The target was a DUF4365 domain-containing protein from Streptosporangiaceae: MGTLDTSACKEWFSVSYVQALAYAAGYTVMIDTVDHLGVDLEIKDRAMRVDVQMKCTEESAAAEDYLSYNLDVRTYNLLSDPGRNVPAYLFVVEVPELRENWISALEDGIHLRKCGYFANMSLLPPTGNRVTKSVRLSRTNKLTVESLDRLMKEARGMA

The starting design was an 83-residue minibinder: NLERLKEFMRAYVRRYAKRVGDDPEDLAKLRKFVKMHINAAPMYFANDDDDDDDDGDDNGYAADLMAKNFELRMELYLERRRQ

Structure prediction before any mutation:
Amino acid sequence: MGTLDTSACKEWFSVSYVQALAYAAGYTVMIDTVDHLGVDLEIKDRAMRVDVQMKCTEESAAAEDYLSYNLDVRTYNLLSDPGRNVPAYLFVVEVPELRENWISALEDGIHLRKCGYFANMSLLPPTGNRVTKSVRLSRTNKLTVESLDRLMKEARGMA
Amino acid sequence: NLERLKEFMRAYVRRYAKRVGDDPEDLAKLRKFVKMHINAAPMYFANDDDDDDDDGDDNGYAADLMAKNFELRMELYLERRRQ
């Protein structure tokens, strides 16, 4: 096994997960790691673009209709800032607890596990919280080729 | 609180439909914009006793924030349509 720590593995695996979907949907991805506090993506084509805050979490035993993710307030308020000129999304990829279960290489294909979810942060107000703000991502907002294309088209309608 | 917010947003659409004109396409975009904000409210509204530092935001205050945010973003949206 390589020497990259588990936190970094989660982050970059989740970026790769999203890149696979984006290119399959016909969009390009630009990755921005300037601040090193997290990974920012921009998903785009000639007509539209969105900004994405990429996050990864381990699956939990709780069976809920939503995935709850705590963002630090600085990140939350940057994503929900009405002054942004493009829509901002939070993407969360949920992975198995054991890293060896993240990918299955099969004869007819490769499985990246488990699911990604999205939240349109441009629809939410900034928070006055001091440390963190919880965001509930509906499990019906599942990242797929089809839903990614749909959210890109919605972003054009909002711009 | 969620139902109150939905009623407010729907009433807002009826009040301001004239500002986008009578073009059916522009009216449809307005309704979709409002629907997206209505559907987003559950992401923000939580019975969030479990949030460590989301301290004491009651649902009434959160609903007021969502309503103010909706109005701000609606005015920005309408301003862009005039250009």

The site spanned helices, loops and strands of the target. From the binder's second helix, F33, M36, H37 and A40 covered a largely hydrophobic patch around target L123 and M158, while M43, Y44 and D48 reached toward target K133 and R136. The third helix lay across target P82 and P125, with an aspartate-rich loop joining the two helices.

All structures, and every verdict on whether binding rose, fell or held, came from computation rather than measurement. Each mutant was built on and compared with the template, the best design up to that point. Swaps always refer to binder residues.

## Mutant 1: Y44H and R73V

Together, Y44H and R73V were predicted to weaken binding. Y44, in the second helix, had rested against target Y76, P125 and K133, with a backbone hydrogen bond to K133. R73, in the third, had hydrogen-bonded to the backbone of target S80, S122 and L124. The mutant had no reliable bound structure. Valine cannot replace arginine's hydrogen bonds, and histidine offers a smaller, more polar ring than tyrosine, so either swap could have been responsible.

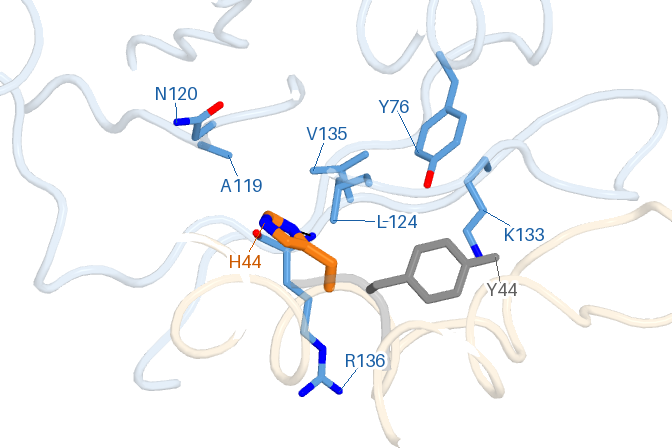
Y44H near target Y76, L124 and K133, with the old side chain in gray, the new one in orange and target residues in blue. These views use one predicted model apiece and draw its polar contacts as dashes; the text counts only contacts that most of the models share.

## Mutant 2: F33N and M43F

Computed binding went down with F33N and M43F, both in the second helix. F33 had leaned on target M158, and M43 had fitted among target A119, L124 and R136, sharing a backbone hydrogen bond with R136. The mutant could not be placed with confidence. Asparagine is a poor partner for a greasy methionine, and a rigid phenyl ring may not fit where a flexible chain did. Neither swap was kept.

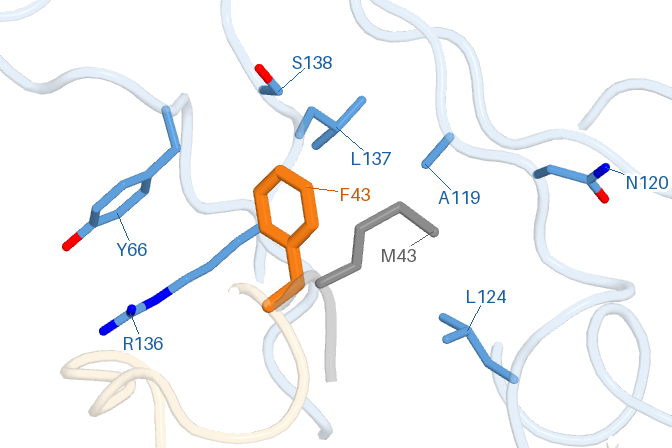
M43F near target A119, L124 and R136, with the mutant laid onto the template's pose.

## Mutant 3: L65N and Y77F

The third-helix pair L65N and Y77F was predicted to bind more tightly. L65 had packed against target P125, which the asparagine only grazed. Y77 had brushed target G157 and M158, and the phenylalanine made no lasting contact. These reduced contacts did not explain the gain, though they suggested that neither original side chain was essential. Both swaps entered the template.

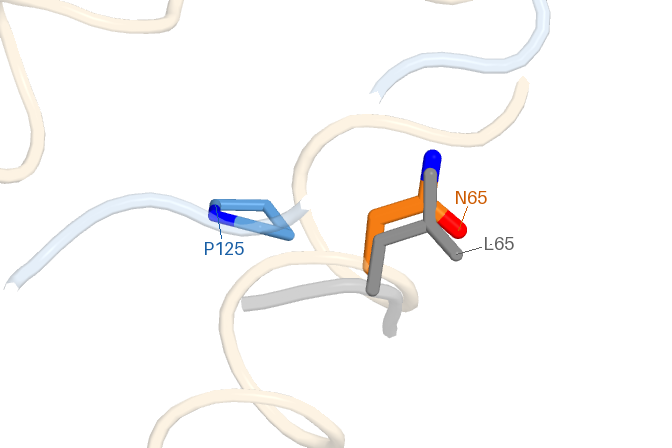
L65N beside target P125.

## Mutant 4: D58T and N69T

D58T with N69T left predicted binding essentially unchanged. In the loop, D58 had hydrogen-bonded to target T127 and the backbone of G128, whereas threonine found no steady partner. In the third helix, T69 kept the packing of N69 on target P125 but lost its hydrogen bond to the L123 backbone. The binder shifted, and its N47 and N65 gained hydrogen bonds to the backbone of target S134 and P126, respectively, perhaps offsetting the losses. The template was retained.

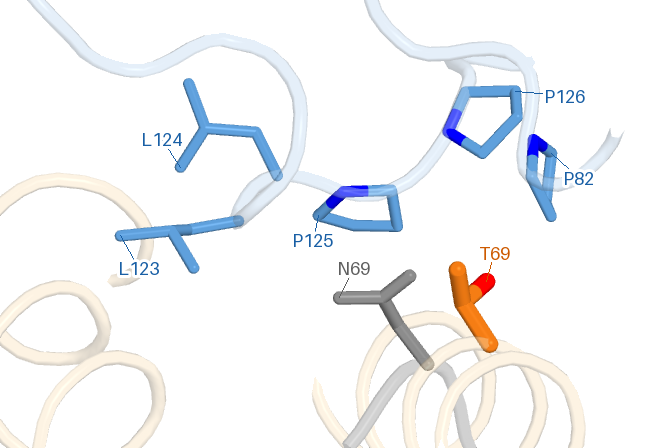
N69T near target L123, L124 and P125.

## Mutant 5: Y44N and R80Q

Y44N and R80Q were predicted to diminish binding sharply. Y44 had been packed against target Y76, P125 and K133, while R80, near the end of the third helix, had only skimmed target M158 and A159. No dependable complex emerged. Trading a well-packed ring for a short amide seemed the likelier cause, although the swaps were not separated.

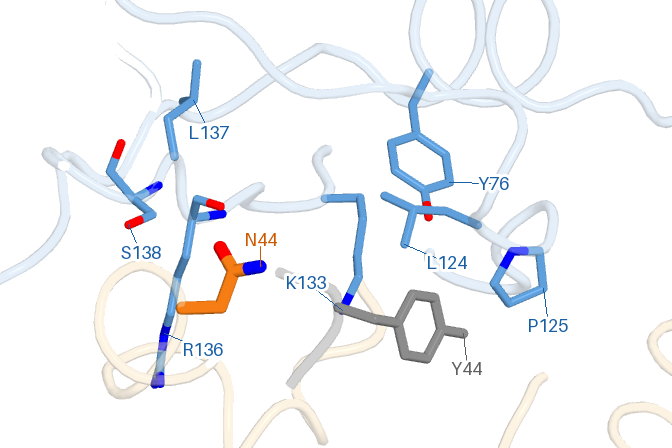
Y44N near target Y76, P125 and K133, with the mutant laid onto the template's pose.

## Mutant 6: N47G and D52R

With N47G and D52R, computed binding went up by a wide margin. Neither position did much directly. N47, late in the second helix, had just reached target R136, and the glycine lay lightly against S134 and R136. Loop position 52 had no stable contact before or after.

The gains came from their neighbors: binder D48 formed a salt bridge with target K133, D50 formed one with R136, and D51 hydrogen-bonded to N129. Glycine may have let the backbone turn so that these acids met their partners, and arginine may have eased repulsion within the aspartate run. Neither swap could be credited alone, and both joined the template.

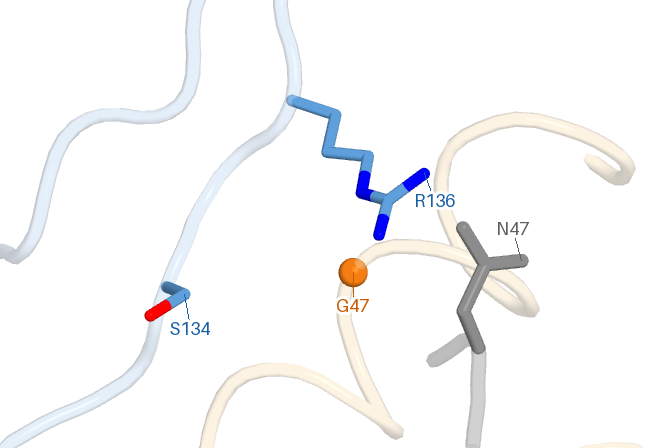
N47G near target S134 and R136, with the old binder laid onto the new pose.

## Mutant 7: Y44Q and L76K

The mutant carrying Y44Q and L76K was predicted to bind much more weakly. In the updated template, Y44 sat on target L124 and P125, and third-helix L76 made only glancing contact with target P82. The mutant's placement was too uncertain to read contacts from. Glutamine lacks a flat face to lay against leucine and proline, which probably mattered, though the added charge at 76 may have contributed.

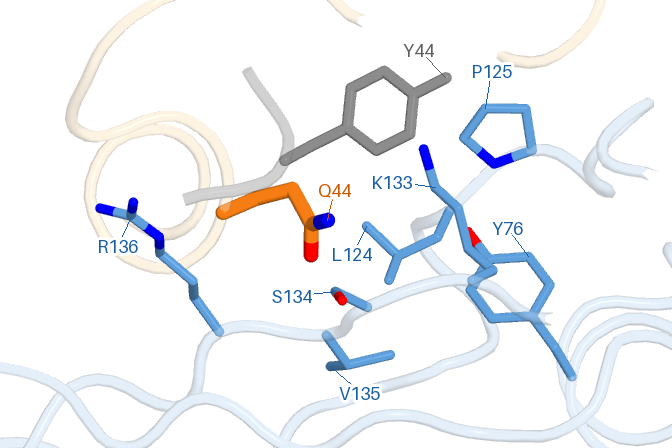
Y44Q near target L124 and P125, with the mutant laid onto the template's pose.

## Mutant 8: H37M and N69S

A large drop in computed binding followed H37M and N69S. Both original residues had engaged target L123, H37 by packing from the second helix and N69 by hydrogen-bonding to its backbone. No convincing bound arrangement remained. Mutant 4 had given up that same hydrogen bond without a net penalty, so suspicion fell on H37M or on serine's smaller surface against target P125.

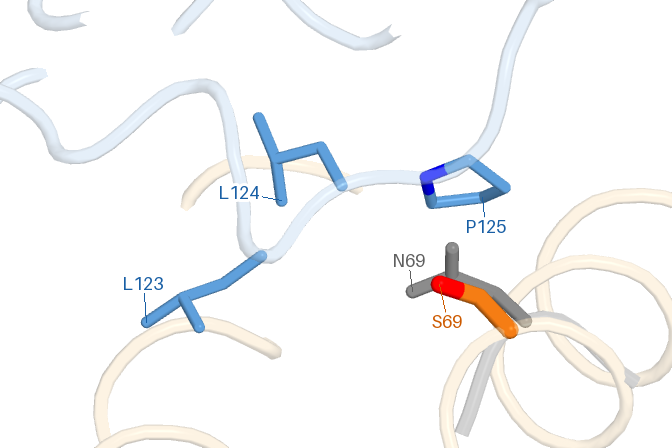
N69S near target L123, L124 and P125.

## Mutant 9: M43E and D50E

M43E and D50E were predicted to weaken binding greatly. M43 had nestled against target Y66, R136 and S138, but glutamate only brushed R136, S138 and N141. D50, at the end of the second helix, had held a hydrogen bond to target S68 and a salt bridge to R136; E50 had neither and merely grazed S134. Binder D51 also lost hydrogen bonds to target N129 and S134, while binder L76 gained packing on P82. A nearby arginine was apparently not enough to make any acid useful: position 43 seemed to need nonpolar packing, and position 50 a particular reach.

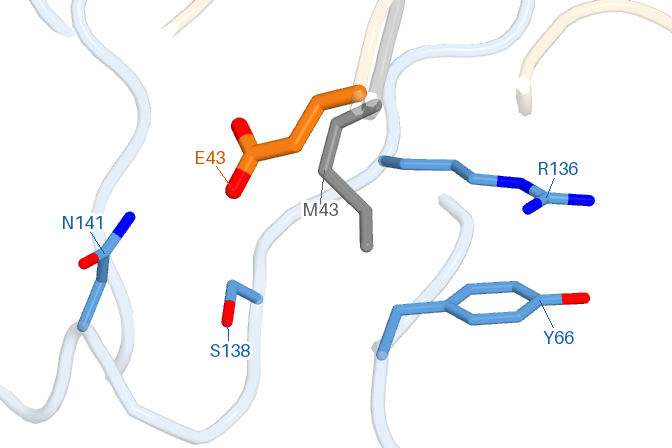
M43E near target Y66, R136, S138 and N141.

## Mutant 10: H37M and R73K

Predicted binding fell steeply with H37M and R73K. Methionine still packed on target L123, as histidine had. Lysine kept the hydrogen bond to the target S122 backbone but lost those to S80 and L124, along with the packing on P82 and S122. The binder moved: its M43 left target S138 for A119, L124 and the R136 backbone, Y44 came off L124, and D51 let go of N129. Arginine's broad guanidinium group can span several backbone carbonyls, which lysine's compact amine evidently did not match, although H37M may have shared the blame.

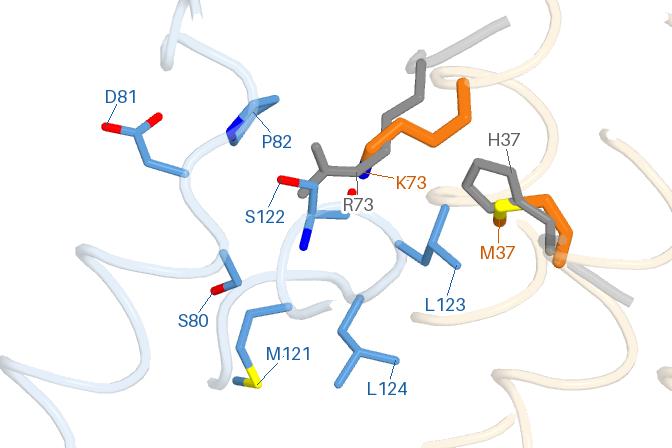
R73K and H37M, with target S80, P82, S122, L123 and L124.

## Mutant 11: M43E and R73K

Combining M43E and R73K was predicted to diminish binding severely. The swaps replaced the methionine against target Y66, R136 and S138 and the arginine bonded to the S80, S122 and L124 backbone. Each had appeared earlier in a mutant that still docked, but together they gave no trustworthy complex. Disturbing two separate anchors may have left too little to hold the binder in place.

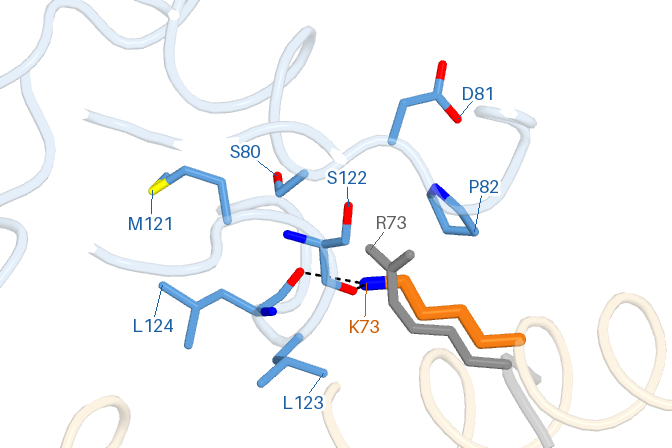
R73K near target S80, P82, S122 and L124.

## Mutant 12: H37M and Y44Q

H37M paired with Y44Q sent computed binding far down. H37 and Y44 had covered consecutive target residues, L123 for the former and L124 and P125 for the latter. The mutant did not settle into a credible position. The result was consistent with this nonpolar stretch preferring rings, but it could not divide the cost between the swaps.

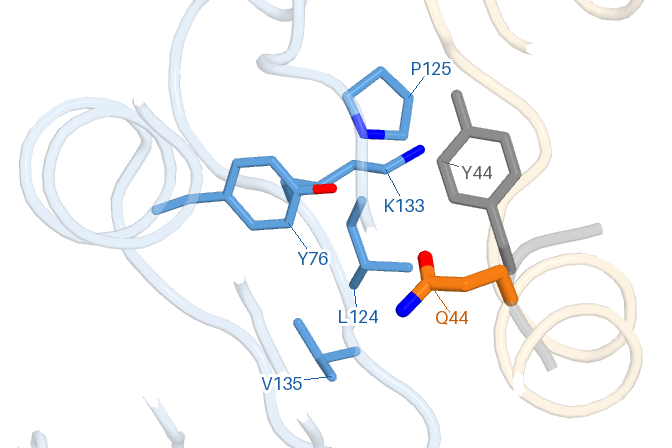
Y44Q near target Y76, L124 and P125, with the mutant laid onto the template's pose.

## Mutant 13: A41S and Y44Q

With A41S and Y44Q, the binder was predicted to bind far more weakly. A41, in the second helix, had made no persistent contact, whereas Y44 had covered target L124 and P125. The bound structure was again unresolved. Since Y44Q had now given this result with three different partners, loss of the ring was the simplest explanation.

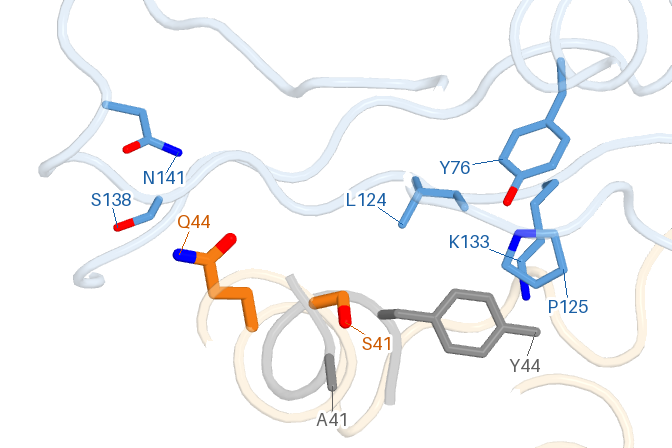
Y44Q and A41S near target L124, P125 and S138, with the mutant laid onto the template's pose.

## Mutant 14: Y44F and D54V

Y44F and D54V were predicted to weaken binding substantially. Unlike the other replacements at 44, phenylalanine gave a defined complex. It packed on target Y76, P125 and K133 instead of L124 and P125, with a backbone hydrogen bond to K133. In the loop, D54 had been in slight contact with target N129, and valine made no regular contact.

Binder M43 moved from target S138 to A119, L124 and the R136 backbone, D50 lost its salt bridge to R136, and D51 lost its packing on K133. The contacts of 43 and 44 thus resembled those of the starting design. A six-membered ring seemed to support docking, but the missing hydroxyl, the altered loop or both may have undone the later arrangement.

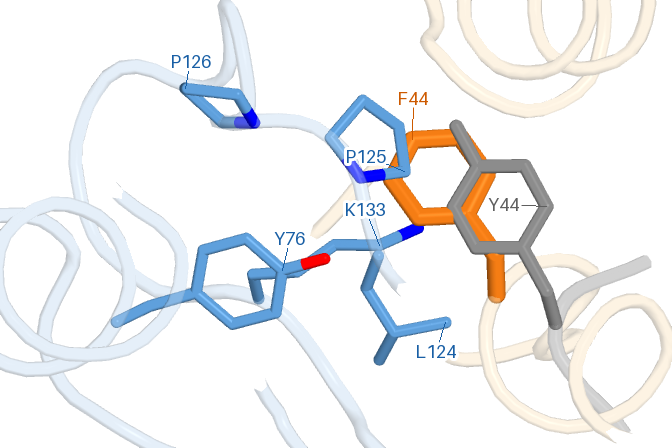
Y44F near target Y76, L124, P125 and K133.

## Mutant 15: A40E and D51T

Computed binding went down heavily with A40E and D51T. Loop residue D51 had hydrogen-bonded to target N129 and S134 and formed a salt bridge with K133, and threonine kept none of this. In the second helix, E40 still packed on target L123, but put a charge against a leucine. The binder shifted, its Y61 picking up target Y76, P125 and K133, while K32 lost its salt bridge to E154, Y44 left P125 and A46 stopped packing on R136. Both swaps plausibly contributed, and neither was kept.

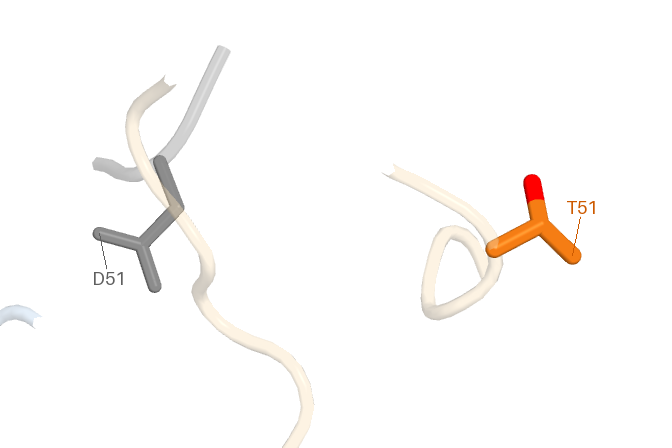
D51T, with the old binder laid onto the new pose and no target residue close enough to be drawn.

## The best design

Mutant 6 was the best overall, carrying N47G, D52R, L65N and Y77F: NLERLKEFMRAYVRRYAKRVGDDPEDLAKLRKFVKMHINAAPMYFAGDDDDRDDDGDDNGYAADNMAKNFELRMELFLERRRQ

It was predicted to bind far more tightly than the starting design, and its interface was modelled with confidence.

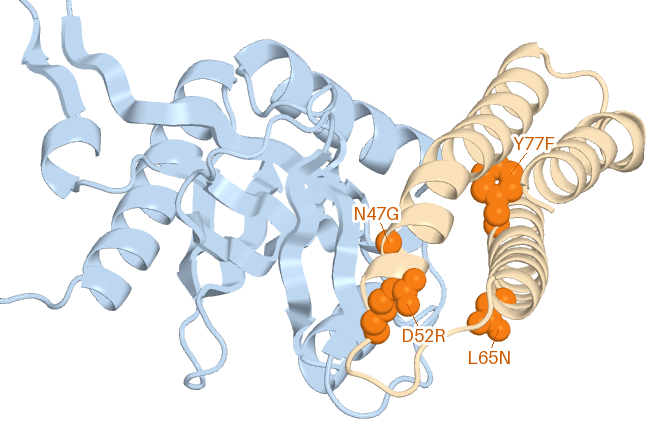
The final complex, with the target in pale blue, the binder in pale orange and side chains that differ from the start as orange spheres.

## What this target wants

The predictions favored nonpolar or ring-bearing side chains along the binder's second helix: F33, M36, H37 and a small A40 over target L123 and M158, a flexible M43 against Y66 and R136, and Y44 on L124 and P125. On the third helix they favored arginine at 73, bonded to the backbone of target S80, S122 and L124, with L72 on P82. Around the loop they favored aspartates at 48, 50, 51, 55 and 57, facing target R130, K133 and R136, with G47 and R52 alongside.

Positions 58, 65, 69 and 77 accepted the particular changes in mutants 3 and 4. The predictions argued against small polar residues at 44, lysine or valine at 73, glutamate at 40 or 43, asparagine at 33, phenylalanine at 43, methionine at 37, and changes to D50 or D51. Because all swaps came in pairs, the firmest warnings were those that recurred, and they included R73K, a reminder that keeping the charge need not keep the contacts.